The starting design is a 69-residue minibinder against a bacterial PilZ domain-containing protein.

Target: MGNGEQDSRQLERRRAARFPCRLDLEMEWGSAVLRGRIRDLSANGAFIELPDPLWIGAGFTARLELGGPVQIDCFVRRVEPGRGMGVSVNVARPENRERFQELVERLSQVVPPGAK

Starting binder: QEIDFKSKDIKDQLRFYKEMYEELLEYLEKGIKEPEEDDEEGYGYYTKEQAYRKLERIKRRILELARLI

The predicted pose of the binder on its target:
Amino acid sequence: MGNGEQDSRQLERRRAARFPCRLDLEMEWGSAVLRGRIRDLSANGAFIELPDPLWIGAGFTARLELGGPVQIDCFVRRVEPGRGMGVSVNVARPENRERFQELVERLSQVVPPGAK
Amino acid sequence: QEIDFKSKDIKDQLRFYKEMYEELLEYLEKGIKEPEEDDEEGYGYYTKEQAYRKLERIKRRILELARLI
């Protein structure tokens, strides 16, 4: 009975490369739209800066301004109180998925992944 | 620690905090009653104390906003 999710090496291999960035976003949670900022981004995740983050499992949609809105679906995977939250990113619509992938590709060409 | 709302309408912000309060309460009730409490996976989420402090902050925000209406 292995604890596959406890293998830190496997977790690292499954994570996409992260690229530092400073991207404003709007988060839609409940009846409100909130403003936030992405500190780093990958093909399937982001870290969003805010002082009072949500909680693990909270879901919301967000919009990135990339020469037009790019909608992403987010779920909170970890919380760093006072700093922000790490979220998984799923892009359901193909047109948004392509634009999101283009963003990550552009970041990878300008800003190399972290030195880990 | 302030949420940066797009809407500056106090009634919209109040509605949001009431929604957040209810959802966090529901989260705590369901999580506490989960039959599979695996403490080894306790990374990256609020402790019970932290979650109740967050509920108190939200309630305080609700009261503050209600006074502005």

All structures and binding effects here come from computation, not laboratory measurement. The binder's opening loop runs along the target strand carrying V33 and R35, while its first helix covers the target's W29 and W55. A later loop reaches the target's V79, and the second helix forms salt bridges with the target's D52.

## Round 1: positions 22, 43 and 44

The binder changes E to R at position 22, Y to R at position 43 and G to V at position 44. E22 and Y43 have no lasting target contacts, and G44 grazes the target's I56, R77 and R78.

The predicted effect on binding is an improvement, and all three enter the working design. Neither arginine settles against the target, and V44 only brushes its V79, E80 and P81, so the contacts leave the gain unexplained.

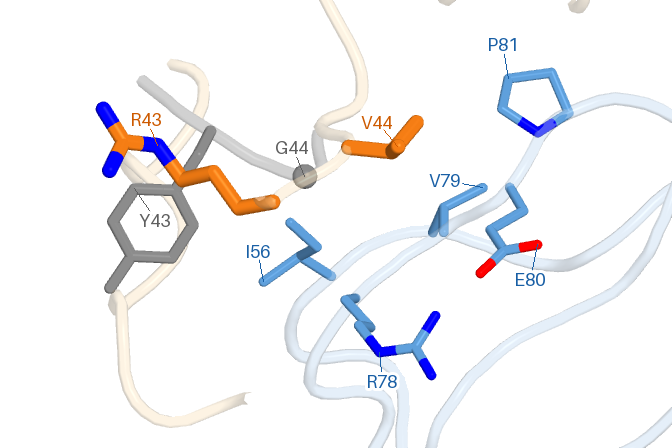
G to V at position 44 and Y to R at position 43 near target I56 and R78 to P81, with old side chains gray, new ones orange and target residues blue. Here and below, any dashes link polar atoms that lie close in one sampled model; the description keeps to bonds found in a majority of the models.

## Round 2: position 16

The mutation is F to N at position 16, where the first helix rests a phenyl ring against the target's W29, A32 and L34.

Much weaker binding is computed, and F16 stays. The variant has no reliable placement, suggesting that in this setting a small amide cannot replace the ring's nonpolar contact.

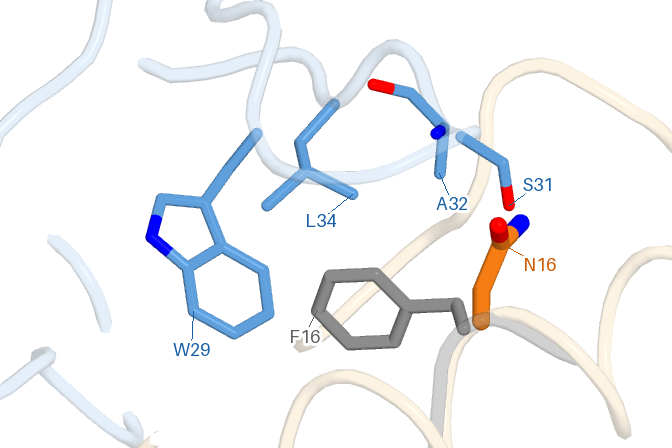
F to N at position 16, overlaid on the earlier pose, with target W29, S31, A32 and L34.

## Round 3: position 45

The mutation is Y to N at position 45, a loop residue that skims the target's I56 and V79.

With it, the binder is expected to outbind the working design, so it is kept. N45 lies against I56 and makes a backbone hydrogen bond with V79; the smaller side chain may let the main chains approach. The pose also shifts, moving the backbone bond of binder D4 from target R35 to V33.

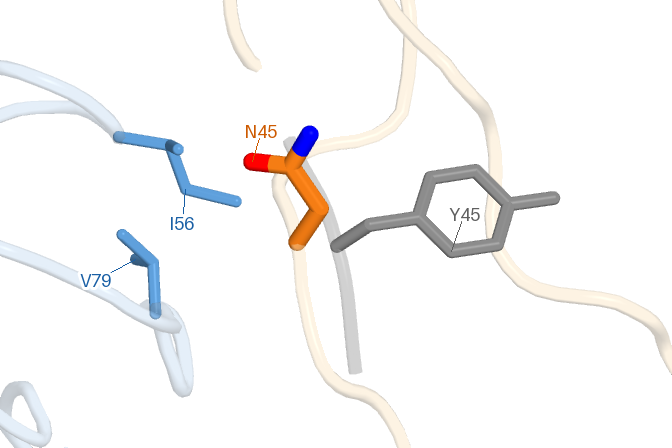
Y to N at position 45, with target I56 and V79.

## Round 4: positions 1, 6 and 24

This round combines Q to Y at position 1, K to H at position 6 and L to Y at position 24. Q1 meets the target's P51, K6 now grazes its E28, S31 and V33, and L24 leans on its W55.

The variant should bind far less avidly than the working design and is dropped. Without a dependable pose, no single mutation can be blamed.

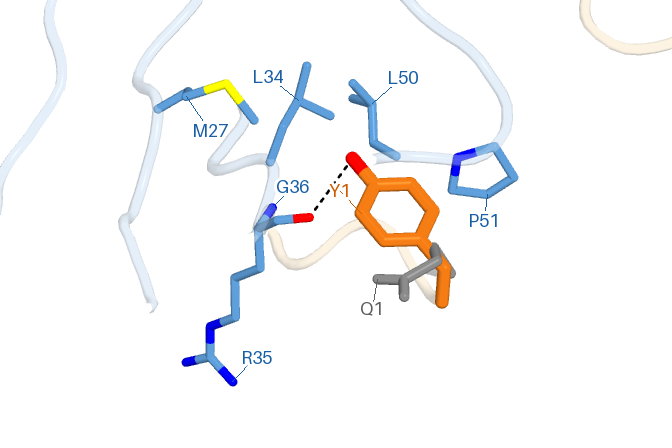
Q to Y at position 1, with target L34, R35, L50 and P51.

## Round 5: positions 4, 24 and 46

The mutations are D to N at position 4, L to E at position 24 and Y to E at position 46. D4 pairs with the target's V33 backbone and R35 charge, and L24 touches W55. Y46 contacts target W55, V79 and P81 and hydrogen-bonds to the backbone of P53 and L54.

The modelled interaction loses strength, and the set is discarded. The binder sits differently, with N4 disengaged and both glutamates at the target's R22. Carboxylates probably suit the largely nonpolar W55 region poorly.

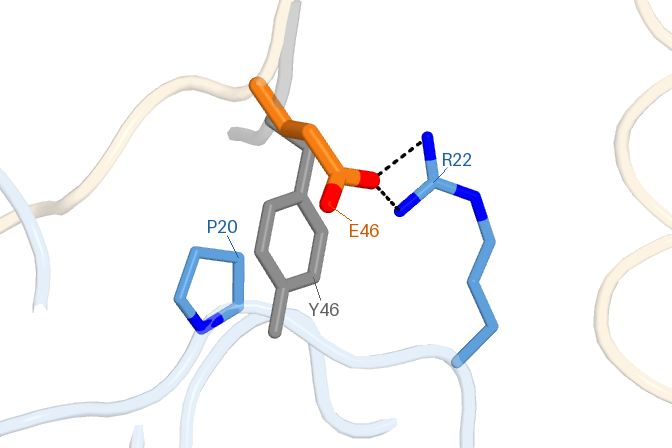
Y to E at position 46, with the old binder overlaid on the new pose, near target P20 and R22.

## Round 6: position 23

The mutation is E to S at position 23, which lies against the target's W29.

The predicted effect is a reduction in binding, so E23 remains. S23 touches W55 instead, and binder F16 loses contact with target G30. Serine may be too short to cover W29 as glutamate's methylene groups can.

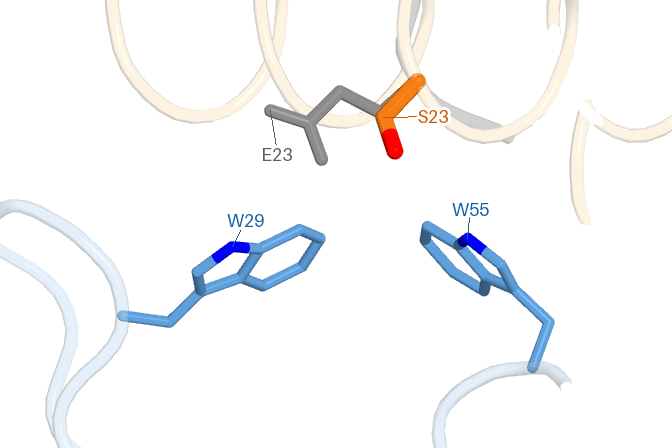
E to S at position 23, with target W29 and W55.

## Round 7: positions 3, 43 and 46

Here the binder takes I to V at position 3, R to I at position 43 and Y to Q at position 46. I3 contacts the target's L34, R43 brushes V79 and E80, and Y46 spans the patch from P53 to P81.

Far weaker binding is computed, and none is retained. No trustworthy pose emerges. Lost nonpolar bulk at positions 3 and 46 is a possible cause.

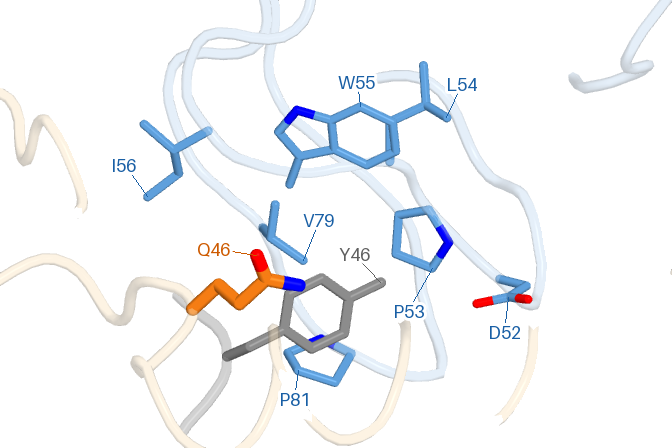
Y to Q at position 46, with target P53, L54, W55, V79 and P81.

## Round 8: positions 16, 20 and 46

The mutations are F to H at position 16, M to G at position 20 and Y to H at position 46. F16 covers the target's W29, G30 and A32, M20 contacts both tryptophans, and Y46 adjoins W55, V79 and P81.

This binder is expected to fall far short of the working design, which stands. Its placement is uncertain. Glycine removes a bridging side chain and tends to destabilize helices, though the histidines may also contribute.

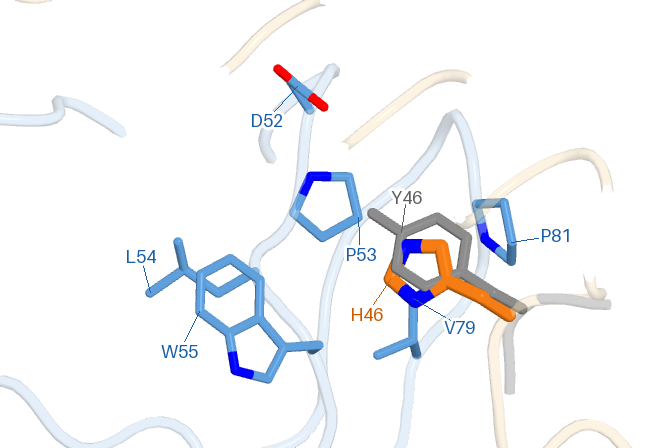
Y to H at position 46, with target P53, L54, W55, V79 and P81.

## Round 9: positions 4, 16 and 27

This round makes D to R at position 4, F to N at position 16 and Y to S at position 27. D4 bonds with the target's V33 and R35, F16 covers W29, G30 and A32, and Y27 rests on W55 and I56.

The variant should bind much more avidly, and it becomes the working design. N16 keeps W29 contact and hydrogen-bonds to target S31, as does the backbone of binder K6. S27 keeps W55 contact and bonds to the I56 backbone. R4 retains the V33 bond despite nearing the like-charged R35.

Smaller polar residues plausibly allow a closer, hydrogen-bonded fit. Since N16 alone was costly in round 2, its value appears to depend on these partners or the earlier pose shift.

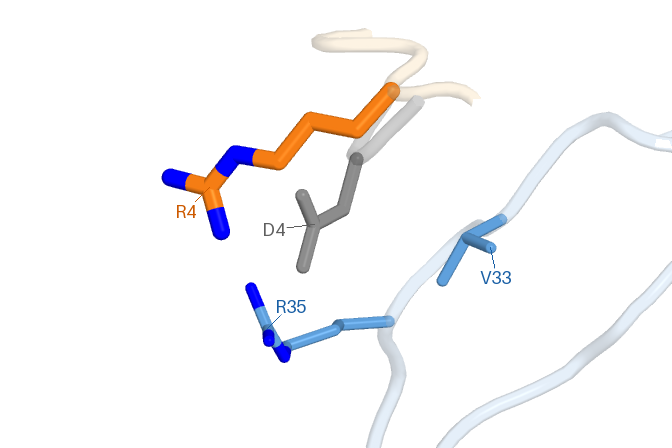
D to R at position 4, with target V33 and R35.

## Round 10: position 1

The mutation is Q to R at position 1, which touches the target's P51.

The predicted interaction keeps about the same strength, and Q1 stays. R1 only skims P51 and D52, perhaps because a mobile chain end holds a charge pair poorly.

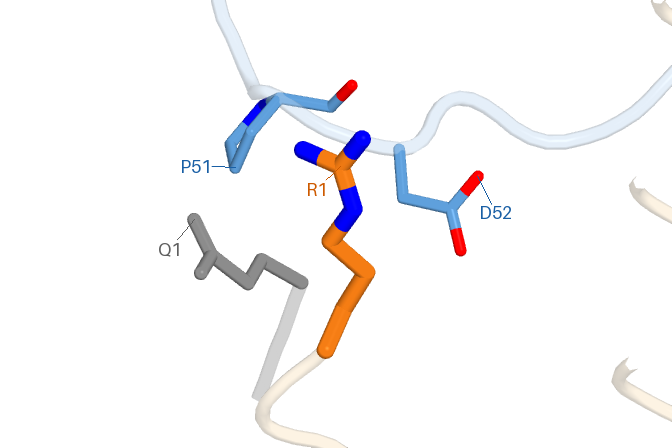
Q to R at position 1, with target P51 and D52.

## Round 11: position 24

The mutation is L to H at position 24, against the target's W55.

The computed effect is a large reduction in binding, so leucine is retained. H24 still meets W55, but binder V44 and N45 lose their backbone bonds to V79, and Y46 loses its bond to L54. The rigid, more polar ring seems to unsettle the neighbouring loop.

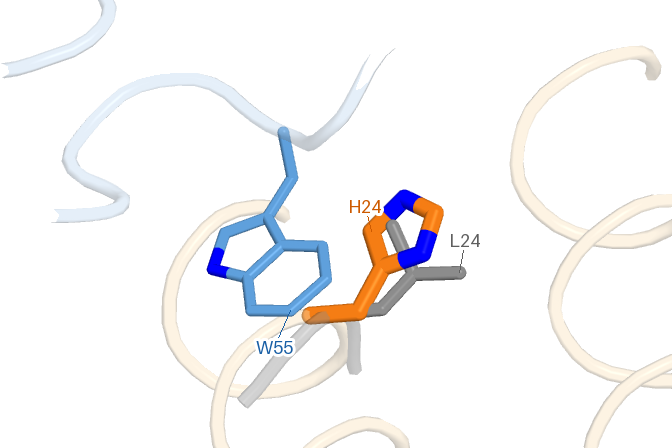
L to H at position 24, with target W55.

## Round 12: positions 20, 39 and 43

The mutations are M to W at position 20, D to Y at position 39 and R to Y at position 43. M20 bridges the target's W29 and W55, D39 forms a salt bridge with its R78, and R43 grazes R78 to E80.

Much weaker binding is predicted, and the set is rejected. W20 additionally reaches target L34 and L54, Y39 meets R14, and Y43 meets I56. Binder E40 takes over the R78 pairing, while I3 leaves target A32. The added bulk may disturb the fit despite the new contacts.

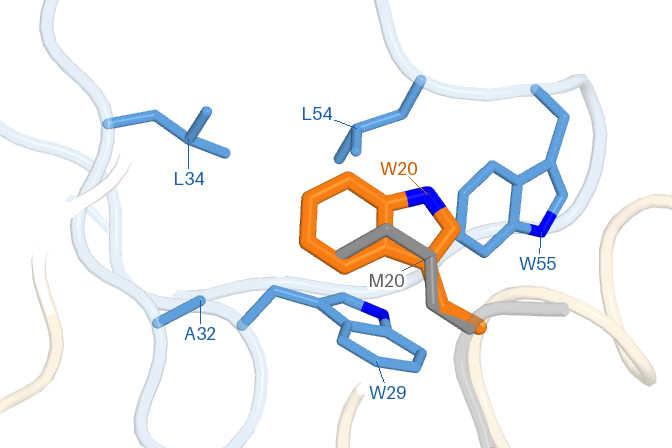
M to W at position 20, with target W29, A32, L34, L54 and W55.

## Round 13: position 6

The mutation is K to A at position 6. K6 forms a salt bridge with the target's E28 and a backbone bond with S31.

With alanine, the binder is expected to underperform by a wide margin, so K6 stays. The model finds no convincing pose. Alanine can still make backbone bonds, which points to lysine's charge and reach as the likely anchor.

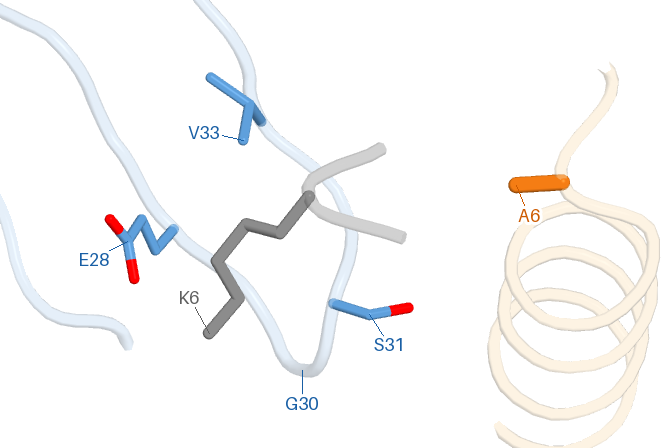
K to A at position 6, overlaid on the earlier pose, with target E28, G30, S31 and V33.

## Round 14: positions 4, 16 and 50

This round tries R to Y at position 4, N to F at position 16 and Q to R at position 50. R4 bonds to the target's V33 backbone, N16 engages W29 and S31, and Q50 touches P81.

The variant should bind far less avidly and is set aside. Y4 lies along V33 and R35, and R50 keeps P81. F16 covers W29, G30 and A32, but its position no longer bonds to S31, and binder F5 and K6 also lose packing there. Disruption around S31 is a plausible cause.

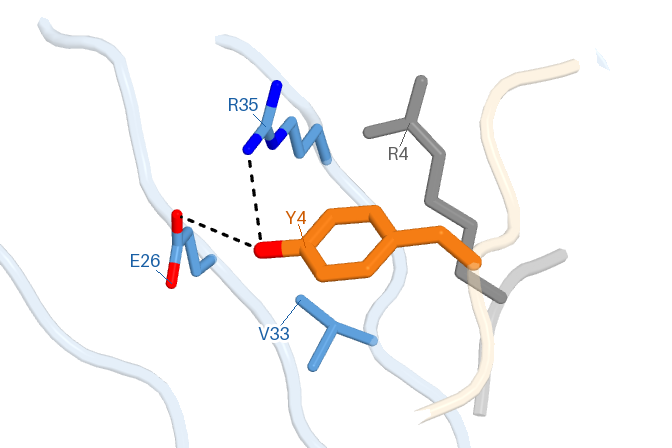
R to Y at position 4, with target E26, V33 and R35.

## Round 15: position 1

The mutation is Q to D at position 1, beside the target's P51.

The modelled interaction roughly holds its strength, and the working design is unchanged. D1 makes no persistent contact, suggesting that the P51 contact contributes little.

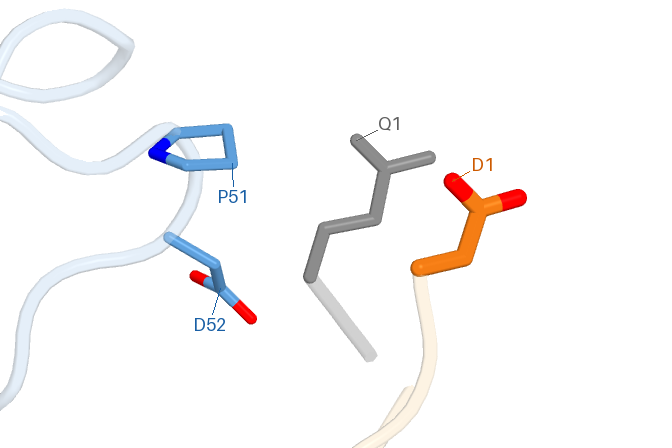
Q to D at position 1, with target P51 and D52.

## Round 16: positions 38, 44 and 46

The mutations are D to Y at position 38, V to L at position 44 and Y to V at position 46. D38 forms a salt bridge with the target's R15, and V44 meets R78 and the V79 backbone. Y46 bonds to P53 and L54 and touches V79 and P81.

The predicted effect is a large reduction in binding, and none is kept. Y38 and L44 disengage, and V46 takes over the I56 and V79 contacts of binder N45. The loop appears to slip out of register, sacrificing the P53 and L54 bonds.

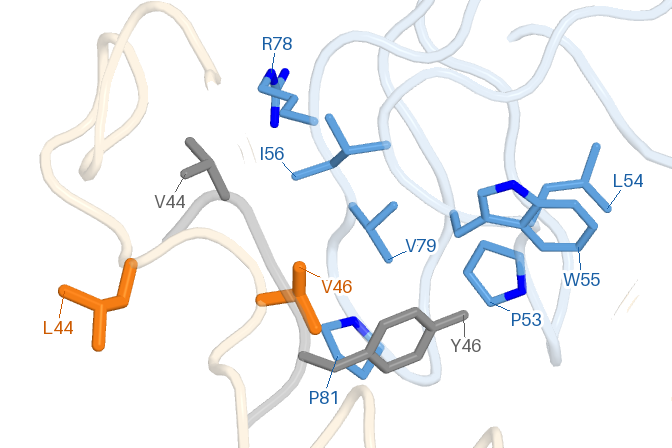
Y to V at position 46 and V to L at position 44, with target P53 to I56, R78, V79 and P81.

## What the target favors

The best design comes from round 9. It carries R4, N16, R22, S27, R43, V44 and N45, has a confidently modelled interface, and is predicted to bind far better than the start.

Final binder: QEIRFKSKDIKDQLRNYKEMYRELLESLEKGIKEPEEDDEEGRVNYTKEQAYRKLERIKRRILELARLI

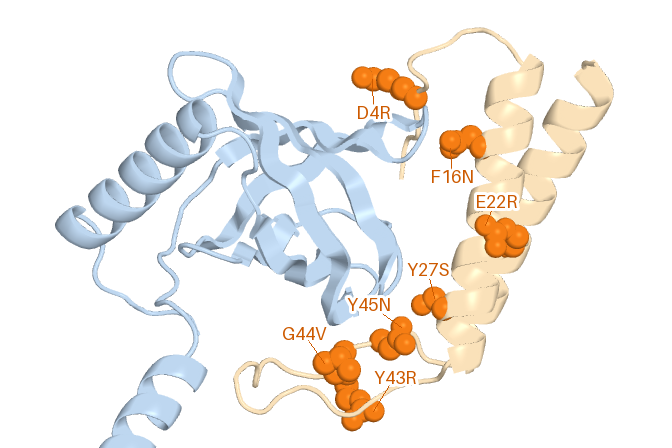
The final complex, with the target pale blue, the binder pale orange and side chains that differ from the start as orange spheres.

The predictions favor covering the target's W29 and W55 with flexible aliphatic chains, supplied by binder M20, L24 and the stem of E23. Around this core they favor backbone pairing: binder positions 4 and 6 with target V33 and S31, and V44 and a compact N45 with target V79. Small polar residues at binder positions 16 and 27 suit target S31 and I56, though their benefit appears only together with R4.

Among charged contacts, binder K6 opposite target E28 has the clearest support. The model also pairs binder D38 and D39 with target R15 and R78, and binder K54 and R57 with target D52. Tyrosine looks worth keeping at position 46, although it is never replaced alone, while position 1 accepts either charge. The predictions argue against shortening K6 or E23, placing histidine at position 24, or assuming that a larger aromatic side chain will fit better.